Design review of an antibody Fv against a DUF7210 domain-containing protein

The target was a DUF7210 domain-containing protein, possibly a single domain of it: MKLKAIKPIYIGGDVVVEGREFETNEQHGRELERKGYAVEVEIMDAAEPAEPAEPVEAVNSDKGKKGKK

The starting Fv, with its heavy and light chains each numbered sequentially: VH: EVQLVESGGGLVQPGGSLRLSCAASEFTISDSDMSWVRQAPGKGLEWVSVIFKSGIIFYADSVKGRFTISRDNSKNTLYLQMNSLRAEDTGVYYCARMYFGRIDYWGQGTLVTVSS VL: DIQMTQSPSSLSASVGDRVTITCQASQDVLNGLNWYQQKPGKAPKLLIFDISKLYTGVPSRFSASGSGTDFTFTISSLQPEDIATYYCHQMFDIKFTFGQGTRLEIK

Co-folded model of the target and the binder:
């Protein structure tokens, strides 16, 4: 389960500040959401949503070729 | 061996200021995450502040806005500037080195007494 | 903030007894749970980290276990030099909260 911290936390000897992403198990992640430490991140291709342009050549996107209209 | 030596404690009136120092030896302070932890007389341990090696800093709510953690890498020294001191800030202040999610070394502490 | 609740607050036991101290976190702390010993007039020292791992040089009579929110610290055969206050400490939430301490005495 991938989450984004909304409060600073210390995991594995590293600080995770507000807005940074991290992974944990499903049960722990749901508890973190309920307690207000994190929110679930929708898992998508790391490429940001395109601004108005279509994907450039060699973009690593599974949907890019089909959607080139 | 790793040593942490605190100094700068003493008696101060409410509203006063003190600066605590923690001289580190046998390791480079900028390569470690460092904390201050305090203990009121006859009471338990209370975390006060952390400075991570990256420079990220956090404070306990009870001291935020009044205390400032810093370090001087050329002197291998950690500091805690304490302003607007209150009676409840009285206690022994420990310098602590953090390593992968634990405190592996503590100083012997310096006593701060805030009293009229 | 994560609250750390130790039980009991104080304990009196005889040399050779098995001693158990519990610590409960208000939220799962992953592996970020440590145990410290503080003898009177001294700085704390690390005994156990990552829930159950003994720090270097710590006698094997000390052990700990647990997961999630419930943790247990044990001295298998109490020795006179074990007189101290014991603290659990979470280092998951950035406000690294200690339990209130358990004072252990020999009767």
């Amino acid at each position: 389960m991938k989450l984004k911290a909304i409060k600073p936390i210390y995991i594995g000897g590293d600080v995770v500040v507000e807005g940074r992403e991290f992974e944990t198990n499903e049960q722990h992640g749901r508890e973190l959401e309920r307690k207000g430490y994190a929110v679930e991140v929708e898992i998508m291709d790391a490429a940001e949503p395109a601004e108005p342009a279509e994907p450039v050549e060699a973009v690593n996107s599974d949907k890019g070729k089909k959607g080139k209209k | 061996e790793v040593q942490l030596v605190e100094s700068g404690g003493g008696l101060v009136q409410p509203g006063g200021s003190l600066r605590l120092s923690c001289a580190a030896s046998e390791f480079t302070i900028s390569d470690s995450d460092m904390s201050w932890v305090r203990q009121a007389p006859g009471k338990g341990l209370e975390w006060v502040s952390v400075i991570f090696k990256s420079g990220i800093i956090f404070y306990a709510d009870s001291v935020k806005g009044r205390f400032t953690i810093s370090r001087d890498n050329s002197k291998n020294t950690l500091y805690l500037q304490m302003n607007s001191l209150r009676a409840e800030d009285t206690g022994v202040y420990y310098c602590a080195r953090m390593y992968f999610g634990r405190i592996d070394y503590w100083g012997q502490g310096t006593l701060v007494t805030v009293s009229s | 903030d994560i609250q750390m609740t130790q039980s009991p607050s104080s304990l009196s036991a005889s040399v050779g007894d098995r001693v158990t101290i519990t610590c409960q976190a208000s939220q799962d702390v992953l592996n970020g749970l440590n145990w410290y010993q503080q003898k009177p007039g001294k700085a704390p020292k690390l005994l156990i980290f990552d829930i159950s791992k003994l720090y270097t040089g710590v006698p094997s009579r000390f052990s700990a276990s647990g997961s999630g929110t419930d943790f247990t610290f044990t001295i298998s055969s109490l020795q006179p030099e074990d007189i101290a206050t014991y603290y659990c400490h979470q280092m998951f939430d950035i406000k690294f909260t200690f339990g209130q301490g358990t004072r252990l005495e020999i009767k």

All structures and outcomes here reflect how a structure prediction model saw the interface, and none was measured in a lab.

Trial 1 made the change heavy S30R, in CDR-H1, and ranked about the same as the starting design, which remained the parent. Neither serine nor arginine kept a steady contact with the target, so the added length and positive charge apparently had no partner.

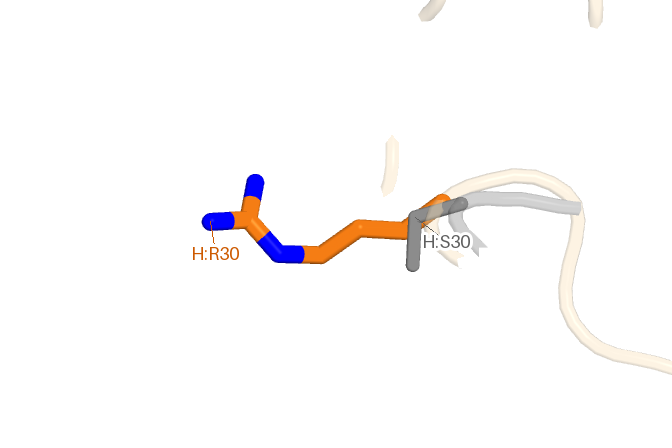
Heavy S30R, with the old binder laid onto the new pose and no target residue near enough to draw; close-ups show the old side chain in gray, the new one in orange and target residues in blue. The close-ups each come from a single predicted structure, whose polar contacts are dashed; only those that persist from model to model count as bonds in the text.

Trial 2, heavy F100Y in CDR-H3, left predicted affinity essentially unchanged and was not kept. Both rings only grazed target Y10, G12 and G13. The added hydroxyl formed no hydrogen bond with the target and seemed to be merely tolerated.

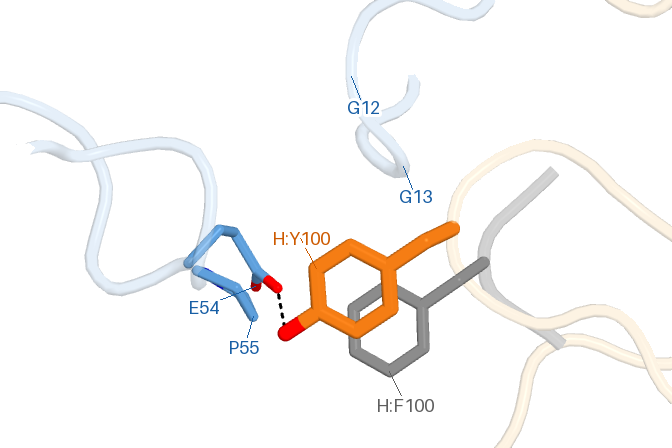
Heavy F100Y beside target G12, G13, E54 and P55.

With light D93M in CDR-L3, trial 3 increased predicted affinity and became the parent. The aspartate had hydrogen-bonded to target Y37 and rested against it. Methionine gave up that bond but lay against both Y37 and target K7, and a flexible, nonpolar side chain may be a better match for an aromatic ring and the hydrocarbon stem of a lysine. Elsewhere, heavy K53 gained a hydrogen bond to the backbone of target G13, and light D28 gained packing and a salt bridge with target K35. Some of the benefit may therefore have come from the wider interface settling.

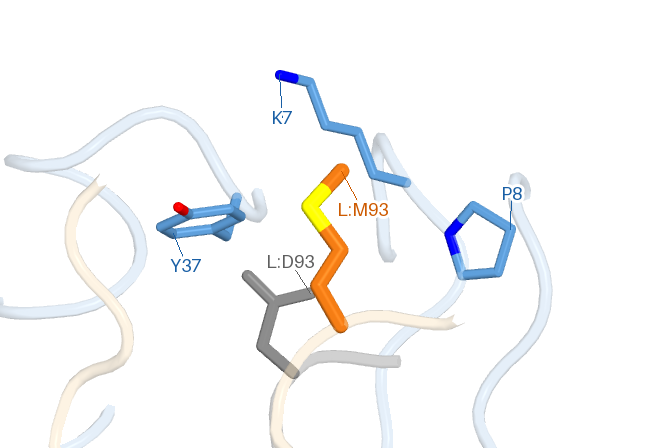
Light D93M with target K7, P8 and Y37.

Trial 4 introduced light Q27N in CDR-L1, and the ranking hardly moved. The parent's glutamine only brushed target K7 and Y37, whereas the shorter asparagine hydrogen-bonded to Y37. Such a bond may do little more than replace one with water. The change was dropped.

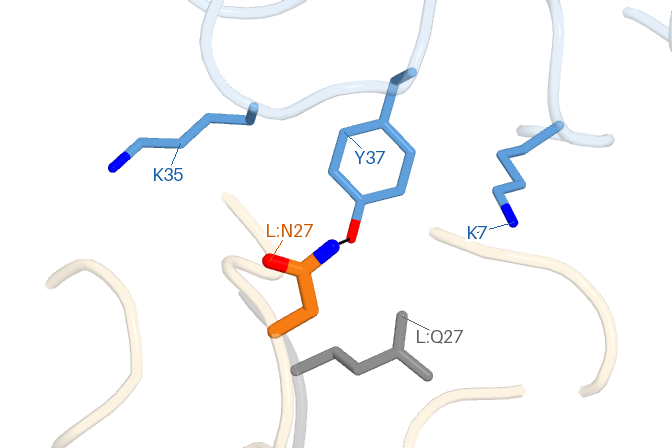
Light Q27N near target K7, K35 and Y37.

Heavy I56H, the CDR-H2 change in trial 5, was about as likely to bind as the parent, by the model. Histidine covered target V15 and V17 just as isoleucine had, which suggests that this patch accepts a more polar ring as well as an aliphatic side chain. The parent kept its isoleucine.

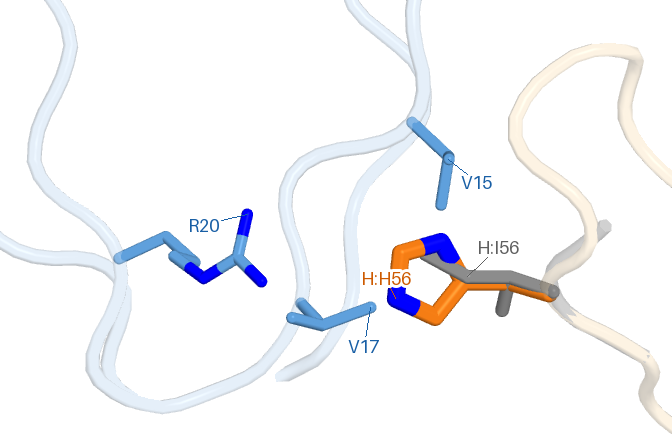
Heavy I56H with target V15, V17 and R20, the old binder laid onto the new pose.

In trial 6, light I94V in CDR-L3 was predicted to strengthen binding and was carried forward. Both residues sat against target P8, but with valine a hydrogen bond also formed between the backbones of the two positions. Valine keeps the branched shape of isoleucine with one carbon fewer, which plausibly let the loop come close enough for that pairing.

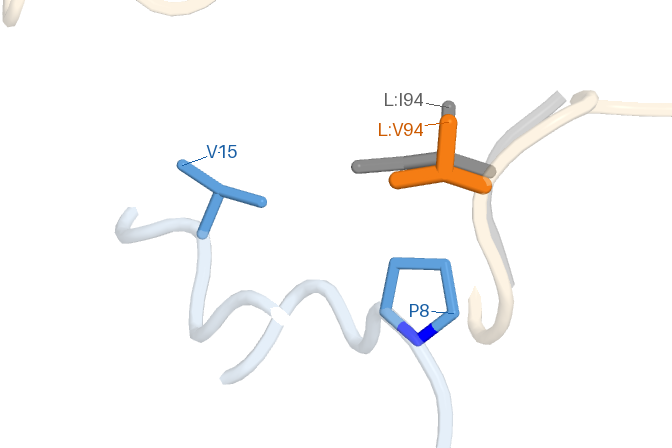
Light I94V with target P8 and V15.

Trial 7 tested light F96Y, also in CDR-L3. It ranked far worse and was discarded. Phenylalanine had packed against target Y10, a strand residue also contacted by heavy D33, F52 and M98 and by light M91. The model could not place the variant with confidence, leaving no new contacts to read. One possibility is that so enclosed a site had neither room nor a polar partner for a hydroxyl.

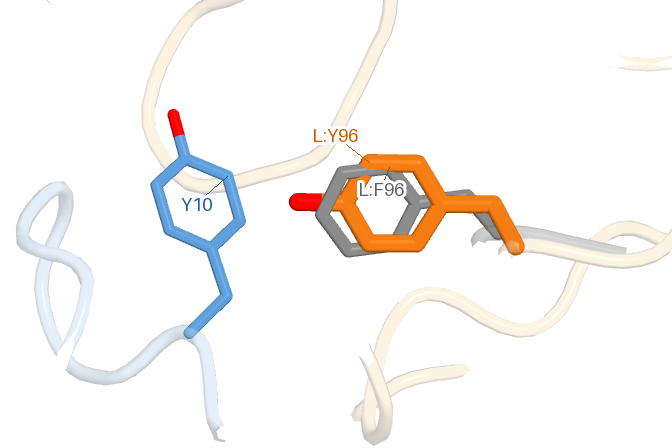
Light F96Y beside target Y10, the variant laid onto the earlier design's pose.

Trial 8 made the change heavy F52Y in CDR-H2, and predicted affinity decreased sharply. The phenylalanine had rested on target Y10 and V15, and the tyrosine variant yielded no reliable binding geometry. The cause is thus uncertain, though burying a hydroxyl against nonpolar surface would be costly. Heavy F52 stayed.

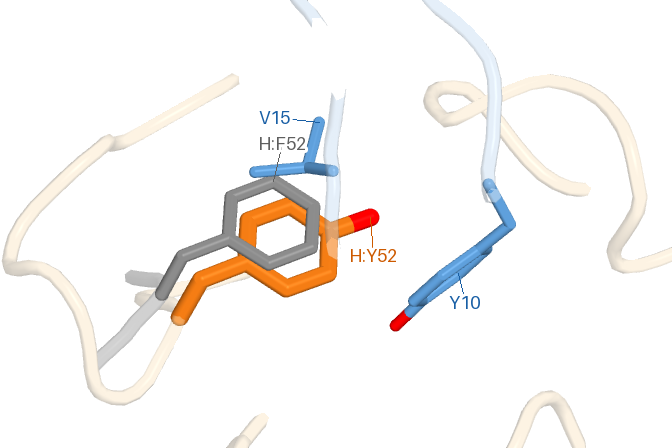
Heavy F52Y with target Y10 and V15.

For heavy M98V in CDR-H3, trial 9 predicted no real change in binding, and the parent stood. Valine still reached target Y10, as methionine had, although light M91 lost its contact with that ring. This part of the pocket seemed able to accommodate a shorter hydrophobic side chain.

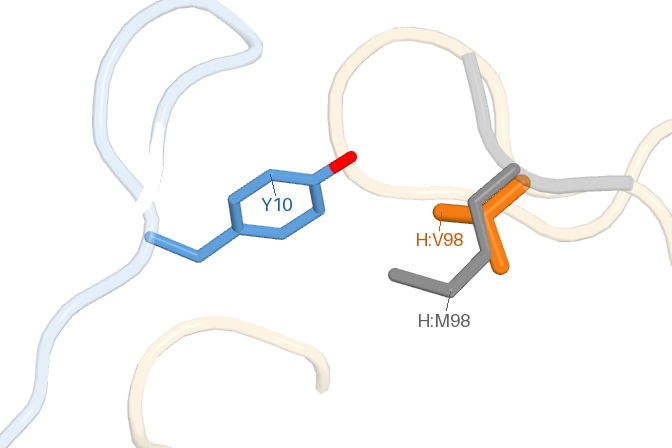
Heavy M98V next to target Y10.

Trial 10, light F92Q in CDR-L3, ranked worse and was set aside. Phenylalanine had packed against target I9, L32 and Y37, bridging strand and helix, while its backbone hydrogen-bonded to that of target Y10. Glutamine preserved the backbone bond and the Y37 contact but lost I9 and L32. Light M93 picked up target P8 without making up the difference. The ring's cover of the aliphatic residues probably mattered in its own right.

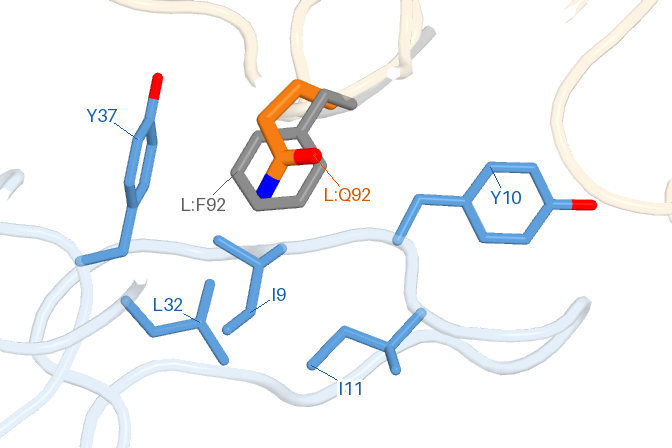
Light F92Q among target I9, Y10, I11, L32 and Y37.

At the same position, trial 11 tried light F92Y, which the model found much less likely to bind. No trustworthy pose emerged to compare with the phenylalanine's contacts on target I9, L32 and Y37. Taken with the glutamine result, this suggests that the site disfavors polar groups, even on an aromatic ring, and the hydroxyl may also have crowded it. Light F92 was retained.

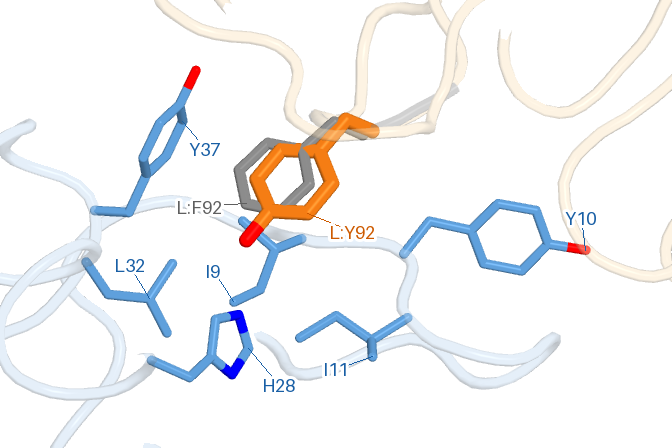
Light F92Y among target I9, Y10, I11, H28, L32 and Y37.

Light F96W, in trial 12, was predicted to weaken binding and was not adopted. Tryptophan lay against target Y10 as phenylalanine had, but heavy M98 lost its own contact with Y10. The larger ring may have disturbed the fit of the pocket shared by the heavy and light chains.

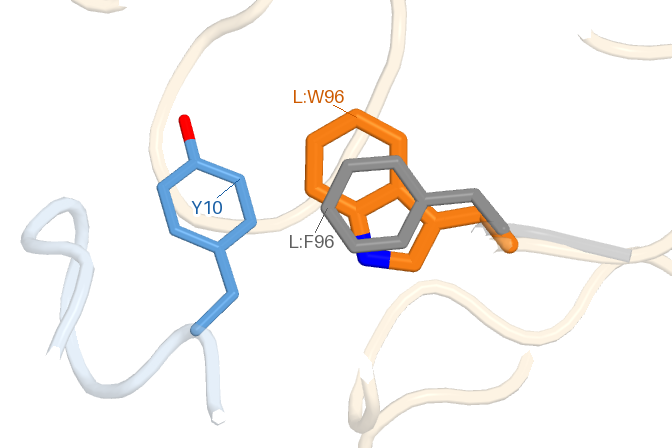
Light F96W against target Y10.

Trial 13 placed light L30F in CDR-L1. Predicted affinity increased, and this design became the parent. Leucine had touched target E31 and Y37. Phenylalanine kept both and extended over target H28, L32 and K35, along the face of the helix. A broad, flat ring likely suited this surface because it could cover the leucine together with the nonpolar portions of its polar and charged neighbors.

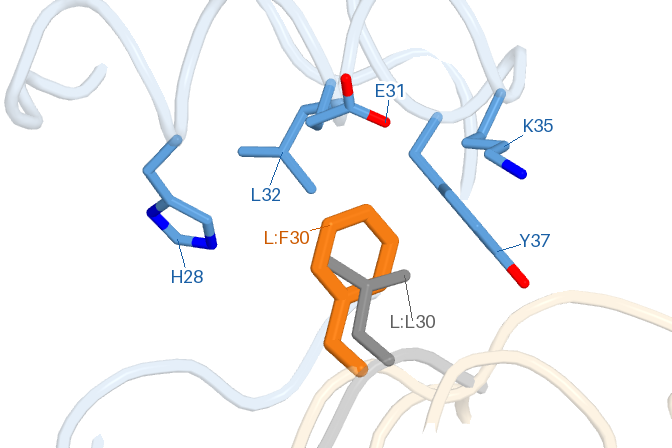
Light L30F with target H28, E31, L32, K35 and Y37.

Trial 14 applied light F96Y to the updated parent and ranked worse, so it was not kept. A pose was available this time, and tyrosine made only glancing contact with target Y10, where phenylalanine had packed. Heavy D33 lost its hydrogen bond and packing with Y10, and heavy K53 lost its bond to the backbone of target G13. The hydroxyl appeared to unsettle the pocket, with effects reaching the heavy chain.

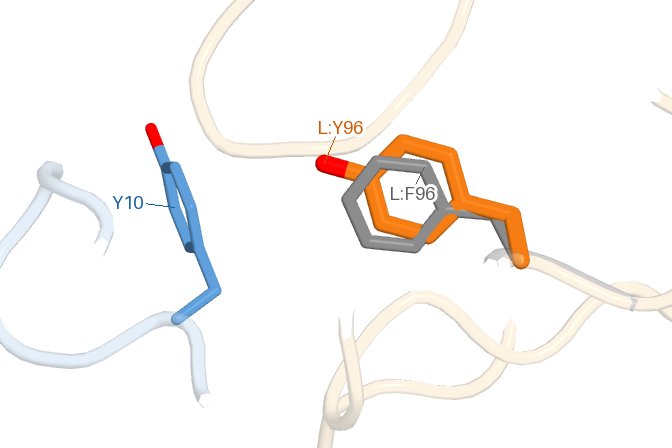
Light F96Y beside target Y10, the old binder laid onto the new pose.

In trial 15, light F96V decreased predicted affinity, and the parent was again retained. Unlike phenylalanine, valine had no lasting contact with the target. Light V94 gained contacts with target I9 and Y10, but heavy D33 and M98 no longer packed on Y10, and the bond from heavy K53 to target G13 disappeared. Since smaller, larger and more polar replacements all fared worse, phenylalanine seemed to offer the best-matched size and character of those tried.

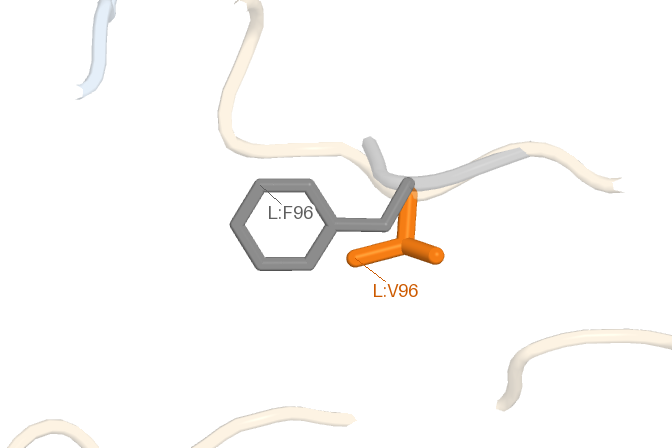
Light F96V, the old binder laid onto the new pose, with no target residue near enough to draw.

The best design overall came from trial 13 and carried light L30F+D93M+I94V, with the heavy chain unchanged. It ranked far better than the start, and its interface was predicted with confidence.

Its sequence was: VH: EVQLVESGGGLVQPGGSLRLSCAASEFTISDSDMSWVRQAPGKGLEWVSVIFKSGIIFYADSVKGRFTISRDNSKNTLYLQMNSLRAEDTGVYYCARMYFGRIDYWGQGTLVTVSS VL: DIQMTQSPSSLSASVGDRVTITCQASQDVFNGLNWYQQKPGKAPKLLIFDISKLYTGVPSRFSASGSGTDFTFTISSLQPEDIATYYCHQMFMVKFTFGQGTRLEIK

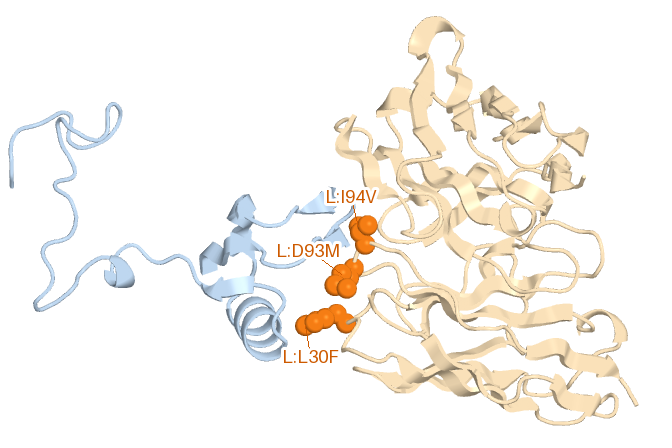
The whole final complex, with the target in pale blue, the binder in pale orange and the side chains that differ from the start as orange spheres.

For this target, the predictions favored a close-fitting, mostly nonpolar pocket around target Y10, built from heavy F52 and M98 and light M91 and F96, with heavy D33 supplying a hydrogen bond. They also favored phenylalanine at light 92 against target I9, L32 and Y37, and at light 30 across the target helix. Methionine at light 93 suited target K7 and Y37, while the compact valine at light 94 suited target P8. The backbone bonds from light 92 to target Y10 and light 94 to target P8 looked worth preserving, as did the links from light D28 to target K35 and heavy K53 to target G13, though none was tested alone.

The substitutions tried at heavy 30, 56, 98 and 100 and at light 27 made little predicted difference. The changes to avoid, by the model, were tyrosine at heavy 52, light 92 or light 96, glutamine at light 92, and either tryptophan or valine at light 96.